# Fitting a helical minibinder to a CBS domain-containing protein

How can a small protein cover a surface where oily side chains lie beside arginines and lysines? Nonpolar groups gain from leaving water, while charged groups pay for it unless they find a partner. This site on a CBS domain-containing protein poses that problem to a binder of two helices.

Target sequence: MLKSIKVRDYMTHHLVTFRSDTDLFLAADRLLEHRISGAPVVDSQGHLIGMLSEGDCLRAILSSAYYDSAGGSVSSFMSTQVETVSPEADIIEVCQRFLRDKRRRFPVVEEGVLIGQISRRDVLRAVKAFAQHDADQPPEV

Starting binder: SILEQAQRFRMLLRELLPQFIQEYEEGGRDPEVGELIDEAREFIAILTEKIPIWEVWVAEHHHHQ

In silico complex, binder last:
Amino acid sequence: MLKSIKVRDYMTHHLVTFRSDTDLFLAADRLLEHRISGAPVVDSQGHLIGMLSEGDCLRAILSSAYYDSAGGSVSSFMSTQVETVSPEADIIEVCQRFLRDKRRRFPVVEEGVLIGQISRRDVLRAVKAFAQHDADQPPEV
Amino acid sequence: SILEQAQRFRMLLRELLPQFIQEYEEGGRDPEVGELIDEAREFIAILTEKIPIWEVWVAEHHHHQ
Repeated sequence: MLKSIKVRDYMTHHLVTFRSDTDLFLAADRLLEHRISGAPVVDSQGHLIGMLSEGDCLRAILSSAYYDSAGGSVSSFMSTQVETVSPEADIIEVCQRFLRDKRRRFPVVEEGVLIGQISRRDVLRAVKAFAQHDADQPPEV
Repeated sequence: SILEQAQRFRMLLRELLPQFIQEYEEGGRDPEVGELIDEAREFIAILTEKIPIWEVWVAEHHHHQ
């Protein structure tokens, strides 16, 4: 039987994340330090509640400067409509989403809880394992 | 089937590759994107070599889609 290649088998478990009360300058510094364009925002129970990008940070910082407002927290500027993937999703489905959405990664969520992320590099790892293993053995169905 | 999955991976990699190349050229030639390009090309080549072999195997065993 041909096995499905699942997101949970190739996802990355260690993530840069933010909390809703994280300072925006700190969030921007973290994104630059880790060389990532965005990161998920979680609550105290690990539930995914949003996504913050470098663009969100820049807009928020510029907005604060123009209006002289106190508003440097992640929750005020994060996106709350976040596209996620299930750990049970097939890697092919994720490839199709990368093509459609031109995203670099997706949060992996199970029952609302952020459990990892899947990146273009993770997908390539899965394809490499598939090509190397199955190329040496003819399929049996 | 494993053949169908291999065909889909190759197709998807062929479609992703131009996006990676565009990102590399327009995004300052990030070495990490360069690595994605190199790996995608390598995997496309591997699958292109193996798919005809698997097609023959499937035809000889009367595989049905």

Every structure and effect described here comes from computational prediction, not from measurement. Each trial alters the parent sequence, meaning the best binder so far, and is judged against it.

## The central helical surface

Is the F20E variant worth pursuing for binding? No, it is predicted to bind worse. In the parent, F20 on the binder's first helix rests against target R120. Glutamate might seem a natural partner for arginine, yet the variant cannot be placed reliably on the target. The ring probably supplies a broad contact surface that a carboxylate cannot replace.

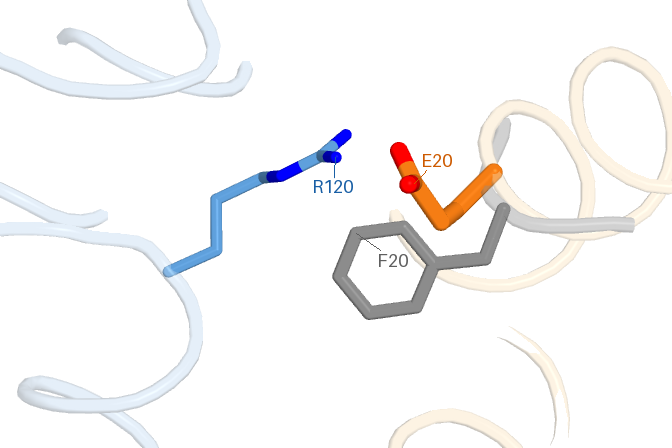
F20E beside target R120, overlaid on the parent's pose, with the old side chain gray, the new one orange and the target's residues blue. The close-ups each come from a single predicted structure, whose polar contacts are dashed; only those that persist from model to model count as bonds in the text.

In what direction, if any, would L12W with H63F move binding? Downward, by the prediction. Binder L12, in the first helix, touches target C95 and Q96, while H63 lies in the binder's tail without a lasting partner. With both replaced, no dependable binding arrangement emerges. Tryptophan may be too bulky here, although the trial cannot separate the two substitutions.

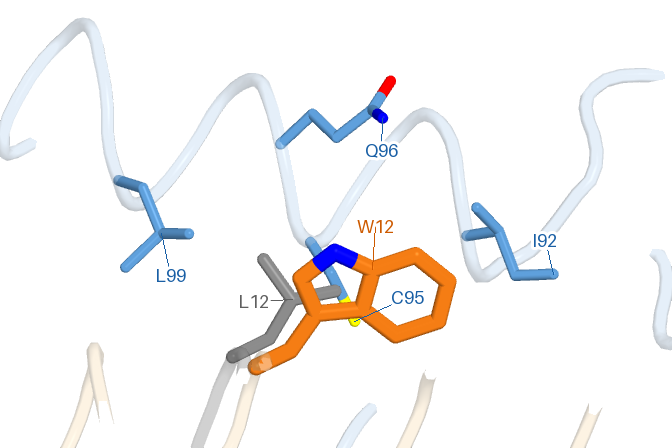
L12W with target I92, C95, Q96 and L99.

Compared with the parent sequence, does E39S improve binding? No, predicted binding declines. E39, on the binder's second helix, forms a salt bridge with target R121, and with serine the binder's placement becomes uncertain. A short, neutral side chain presumably lacks the reach and charge that this basic surface favors.

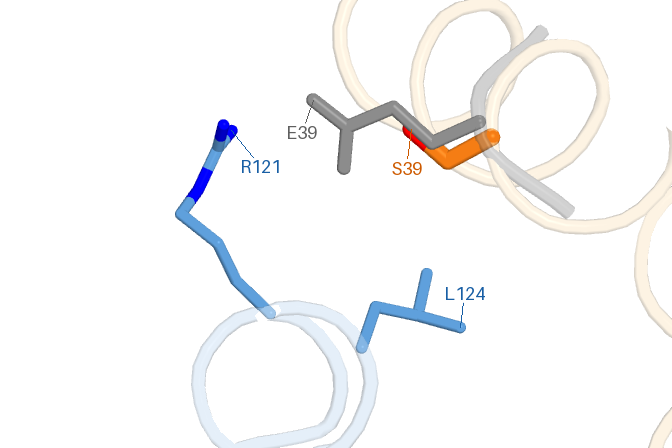
E39S with target R121 and L124.

## The first helix and the target's nonpolar face

Does A6L disrupt the binder's association with the target? No, modelled association is greatly promoted. Binder A6 touches only target F130, whereas leucine keeps that contact and extends to target A135, probably filling space that a methyl group leaves empty. Elsewhere, binder K50 gains a hydrogen bond to the backbone of target D136, while binder E32 and L36 let go of target R121. A6L joins the parent sequence.

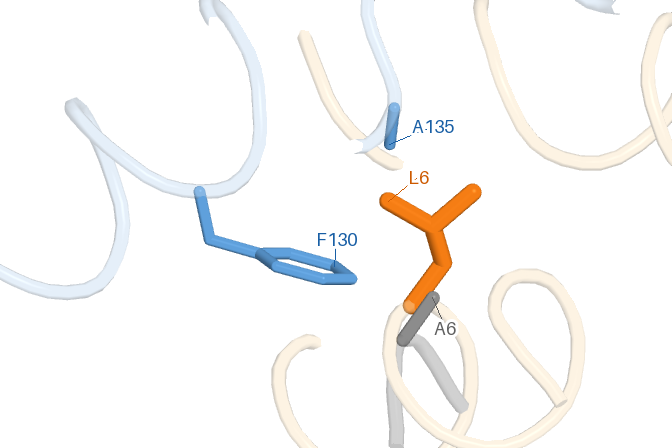
A6L with target F130 and A135.

Is I2F worth pursuing? No, it is expected to bind far worse. Near the start of the binder, I2 lies against target F130 and A135. Phenylalanine still meets F130 but trades A135 for the charged D134, and binder S1 and Q5 lose their hydrogen bonds to the backbone of target M1 and K3. The larger, rigid ring may push this end of the helix out of position.

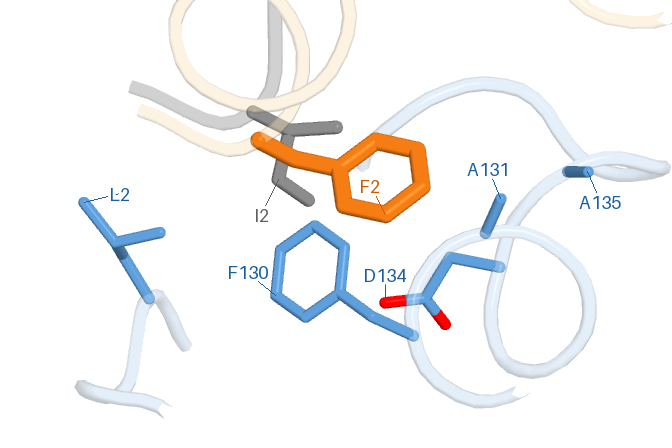
I2F with target L2, F130, A131, D134 and A135.

Which way, if at all, would L6W with W57I move binding? Sharply downward, in the prediction. Binder L6 sits against target F130 and A135. W57, late in the binder's second helix, covers target P138 and P139 and hydrogen-bonds to the latter's backbone. The variant has no trustworthy placement. Crowding at position 6, loss of the aromatic surface that prolines often favor, or both could be responsible.

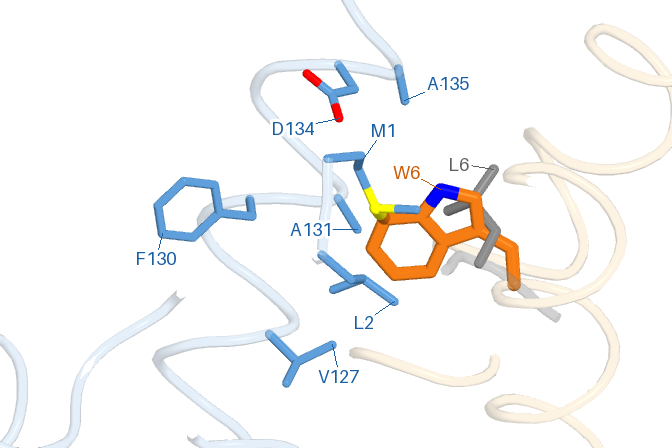
L6W among target residues including L2, V127, F130 and A135.

Relative to the parent, does R8M with L16M improve binding? Yes, computed binding improves. At binder position 8, methionine keeps arginine's contact with target I92 without bringing a charge to that oily side chain. At position 16, it retains leucine's contacts with target F98 and L99 and adds C95, perhaps because an unbranched chain adapts more freely. Binder D30 also gains a salt bridge with target R104. Neither substitution can be credited alone, and both are carried forward.

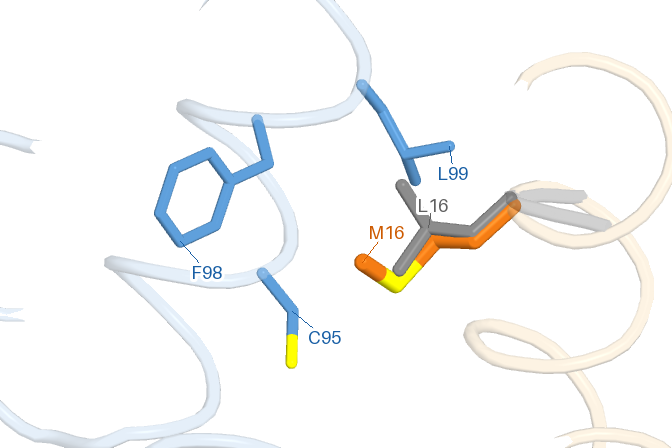
L16M with target C95, F98 and L99.

Does F9E disrupt association? Yes, predicted association is severely disrupted. Binder F9 nestles among target I5, I92, V127 and F130, of which glutamate reaches only V127. The likely cost is twofold: much of the nonpolar contact disappears, and a charge enters a cluster that offers it no partner.

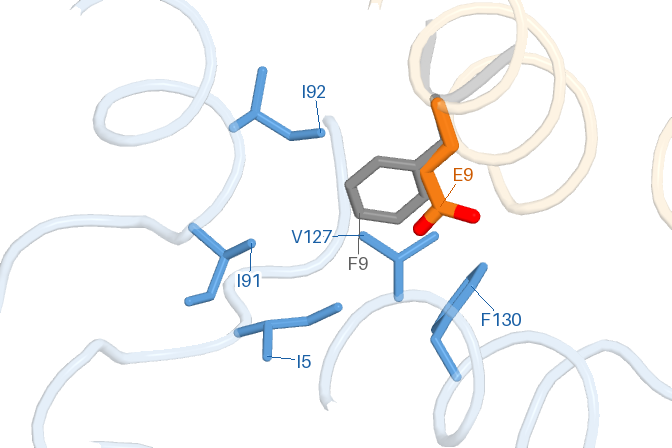
F9E with target I5, I91, I92, V127 and F130.

## Across both binder helices

Is the F43V variant worth pursuing? Yes, it is predicted to bind better. In the binder's second helix, F43 contacts target L124 and K128, whereas valine contacts V127 and K128. Binder L13 and L36 now reach target L124, and binder L6 reaches target A131, though a few first-helix contacts are lost. The smaller side chain may let its neighbors settle closer to the target. F43V enters the parent sequence.

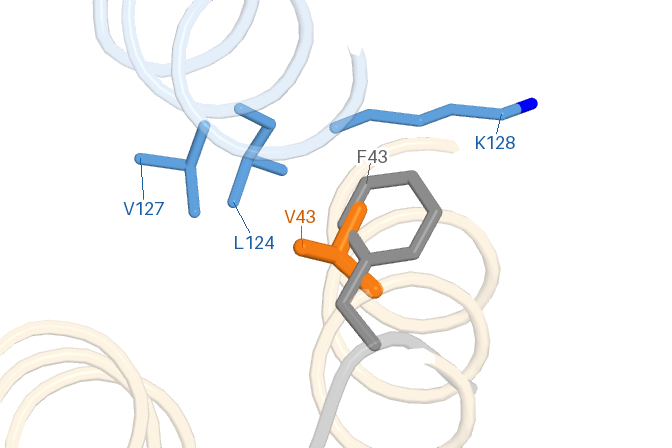
F43V with target L124, V127 and K128.

In what direction, if any, would E23Y with W54F shift binding? Downward, as modelled. Binder E23 forms salt bridges with target R104 and R120, while tyrosine engages only R104, through a hydrogen bond and close contact. Binder W54 lies along target A135 and Q137 to P139, hydrogen-bonding to the A135 backbone. Phenylalanine, lacking the ring NH, loses that bond and also misses P139. Either set of losses could explain the decline.

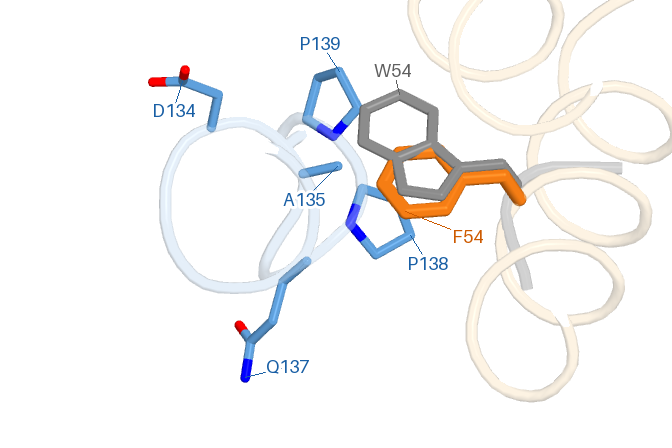
W54F with target D134, A135, Q137, P138 and P139.

Does the F9Y version bind better than the parent? No, predicted binding is on a par, so the parent stands. Tyrosine preserves the contacts of binder F9 with target I5, I92, V127 and F130, giving up I91. Set beside the glutamate trial, this suggests that the cluster accepts a polar tip as long as an aromatic ring fills it.

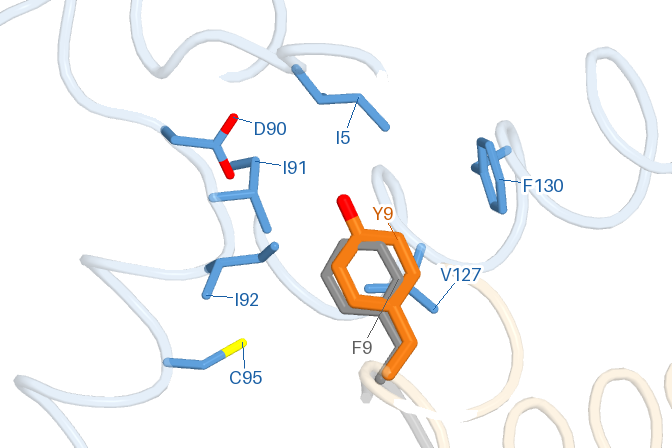
F9Y among target residues including I5, I91, I92, V127 and F130.

Does E35D disrupt association? No, computed association is essentially unaffected. E35, on the binder's second helix, forms a salt bridge with target R121, while aspartate, one carbon shorter, finds no consistent partner. That bridge appears to add little, possibly because binder E39 also pairs with the same arginine.

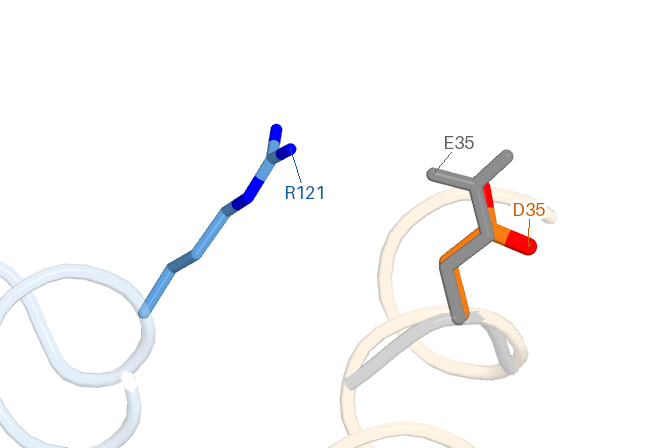
E35D beside target R121.

Is L12F worth pursuing? Not for binding, which is predicted to stay about the same. In the current parent, binder L12 touches only target C95, and phenylalanine adds I92, Q96 and L99. However, binder M16 loses target F98, and binder Q19 loses its hydrogen bond to the backbone of target L99. The ring's gains may be offset by its neighbors' losses.

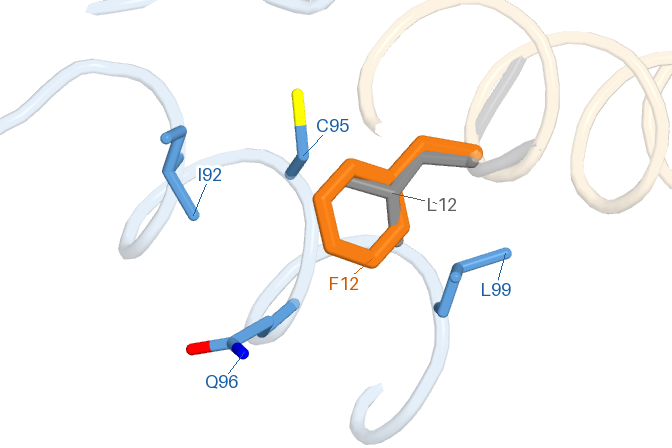
L12F with target I92, C95, Q96 and L99.

Which way, if at all, would L12V move binding? Neither way; the prediction stays about level. Valine keeps leucine's contact with target C95 and adds I92, while binder F9 slips away from target I91. Position 12 seems to accept nonpolar side chains from valine to phenylalanine with little preference, and the parent retains leucine.

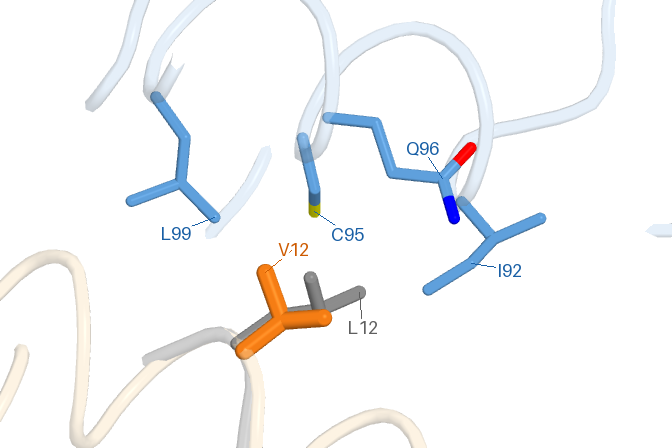
L12V with target I92, C95, Q96 and L99.

## The second helix and the target's last helix

Compared with the parent sequence, does I46E with H61F improve binding? No, modelled binding is comparable. Binder I46 leans on target K128 and Q132, whereas glutamate meets A131 and hydrogen-bonds to Q132. Binder H61 only grazes target V141, and phenylalanine there makes no persistent contact. Position 46 may exchange nonpolar contact for polar bonding at little cost, though opposing effects of the two substitutions cannot be excluded.

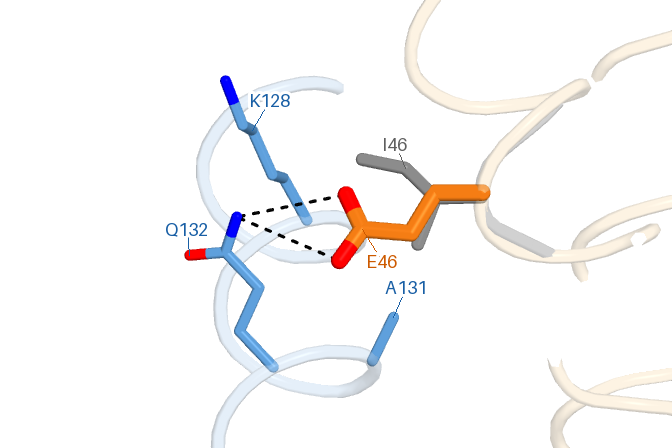
I46E with target K128, A131 and Q132.

Does E42R disrupt association with the target? No, association is expected to remain much the same. Reversing the charge removes the salt bridge between binder E42 and target K128, and the arginine finds no stable contact. Binder E39 switches its own salt bridge from target R121 to K128, which may cushion the loss.

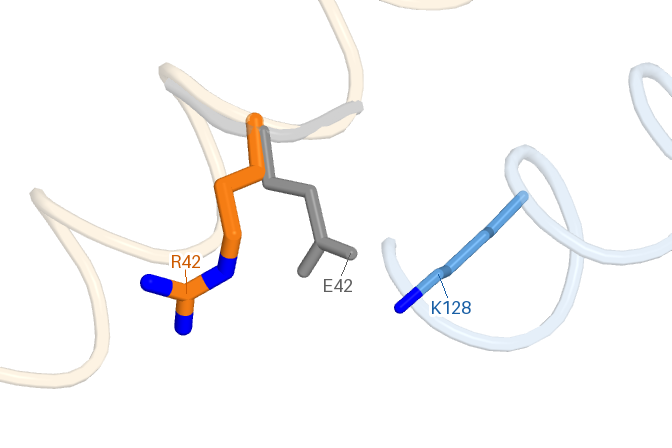
E42R beside target K128.

Is the L47R variant worth pursuing? No, it is predicted to bind far worse. Binder L47 rests on target V127, in the nonpolar patch also used by binder F9 and V43. With arginine, the complex has no well-defined arrangement, so there are no new contacts to interpret. A long, charged side chain is probably hard to accommodate against this patch.

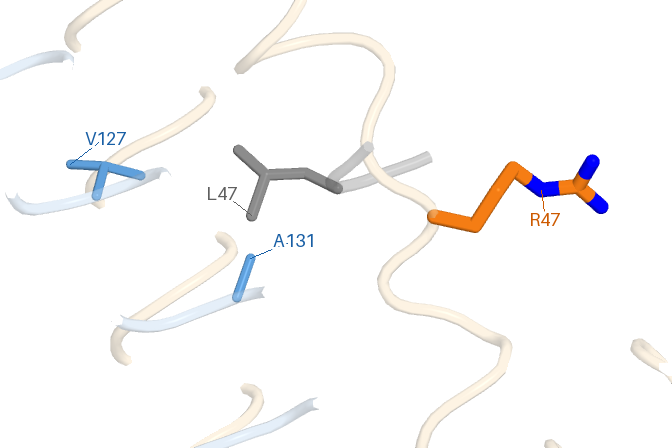
L47R overlaid on the parent's pose, with target V127 and A131.

In what direction, if any, would E35K move binding? In neither; computed binding holds roughly steady. The salt bridge from binder E35 to target R121 gives way to a glancing contact, while binder E32 forms a bridge with that arginine. As with E35D, nearby acidic residues seem able to satisfy the target's charge.

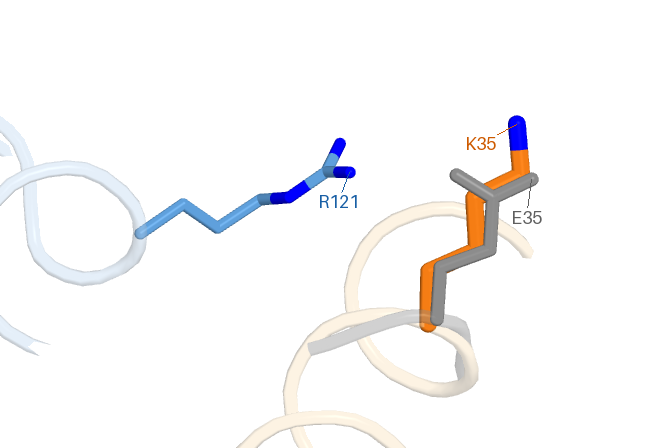
E35K beside target R121.

## The whole interface

The best design carries A6L, R8M, L16M and F43V. It is predicted to bind far better than the starting binder, and its interface is modelled with confidence.

Final binder: SILEQLQMFRMLLREMLPQFIQEYEEGGRDPEVGELIDEAREVIAILTEKIPIWEVWVAEHHHHQ

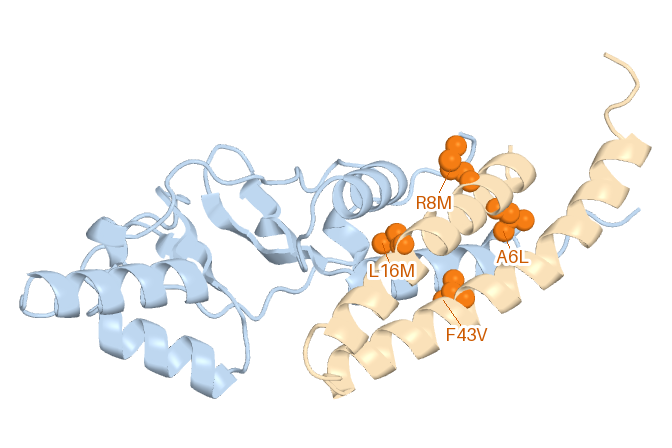
The final complex, with the target pale blue, the binder pale orange and the side chains that differ from the start as orange spheres.

The predictions favor a nonpolar core with side chains sized to fit. On the binder, that means isoleucine over phenylalanine at position 2 and leucine over alanine at 6, both against target F130 and A135. Around target V127, they favor an aromatic ring at binder position 9, valine over phenylalanine at 43, and leucine at 47. Methionines at binder positions 8 and 16 are favored as a pair, while 12 accepts valine, leucine or phenylalanine.

Around this core, the predictions favor keeping binder F20 against target R120 and binder E39 near target R121 and K128. Binder E23, facing the target's arginines, and W54 and W57, along its proline-rich tail, also seem worth keeping, although that evidence comes only from paired substitutions. Binder positions 35 and 42 each tolerate charge reversal. The changes to avoid are a charge in place of the nonpolar side chains at 9, 20 or 47, loss of the acid at 39, and extra bulk at 2 or, less certainly, tryptophan at 6 or 12.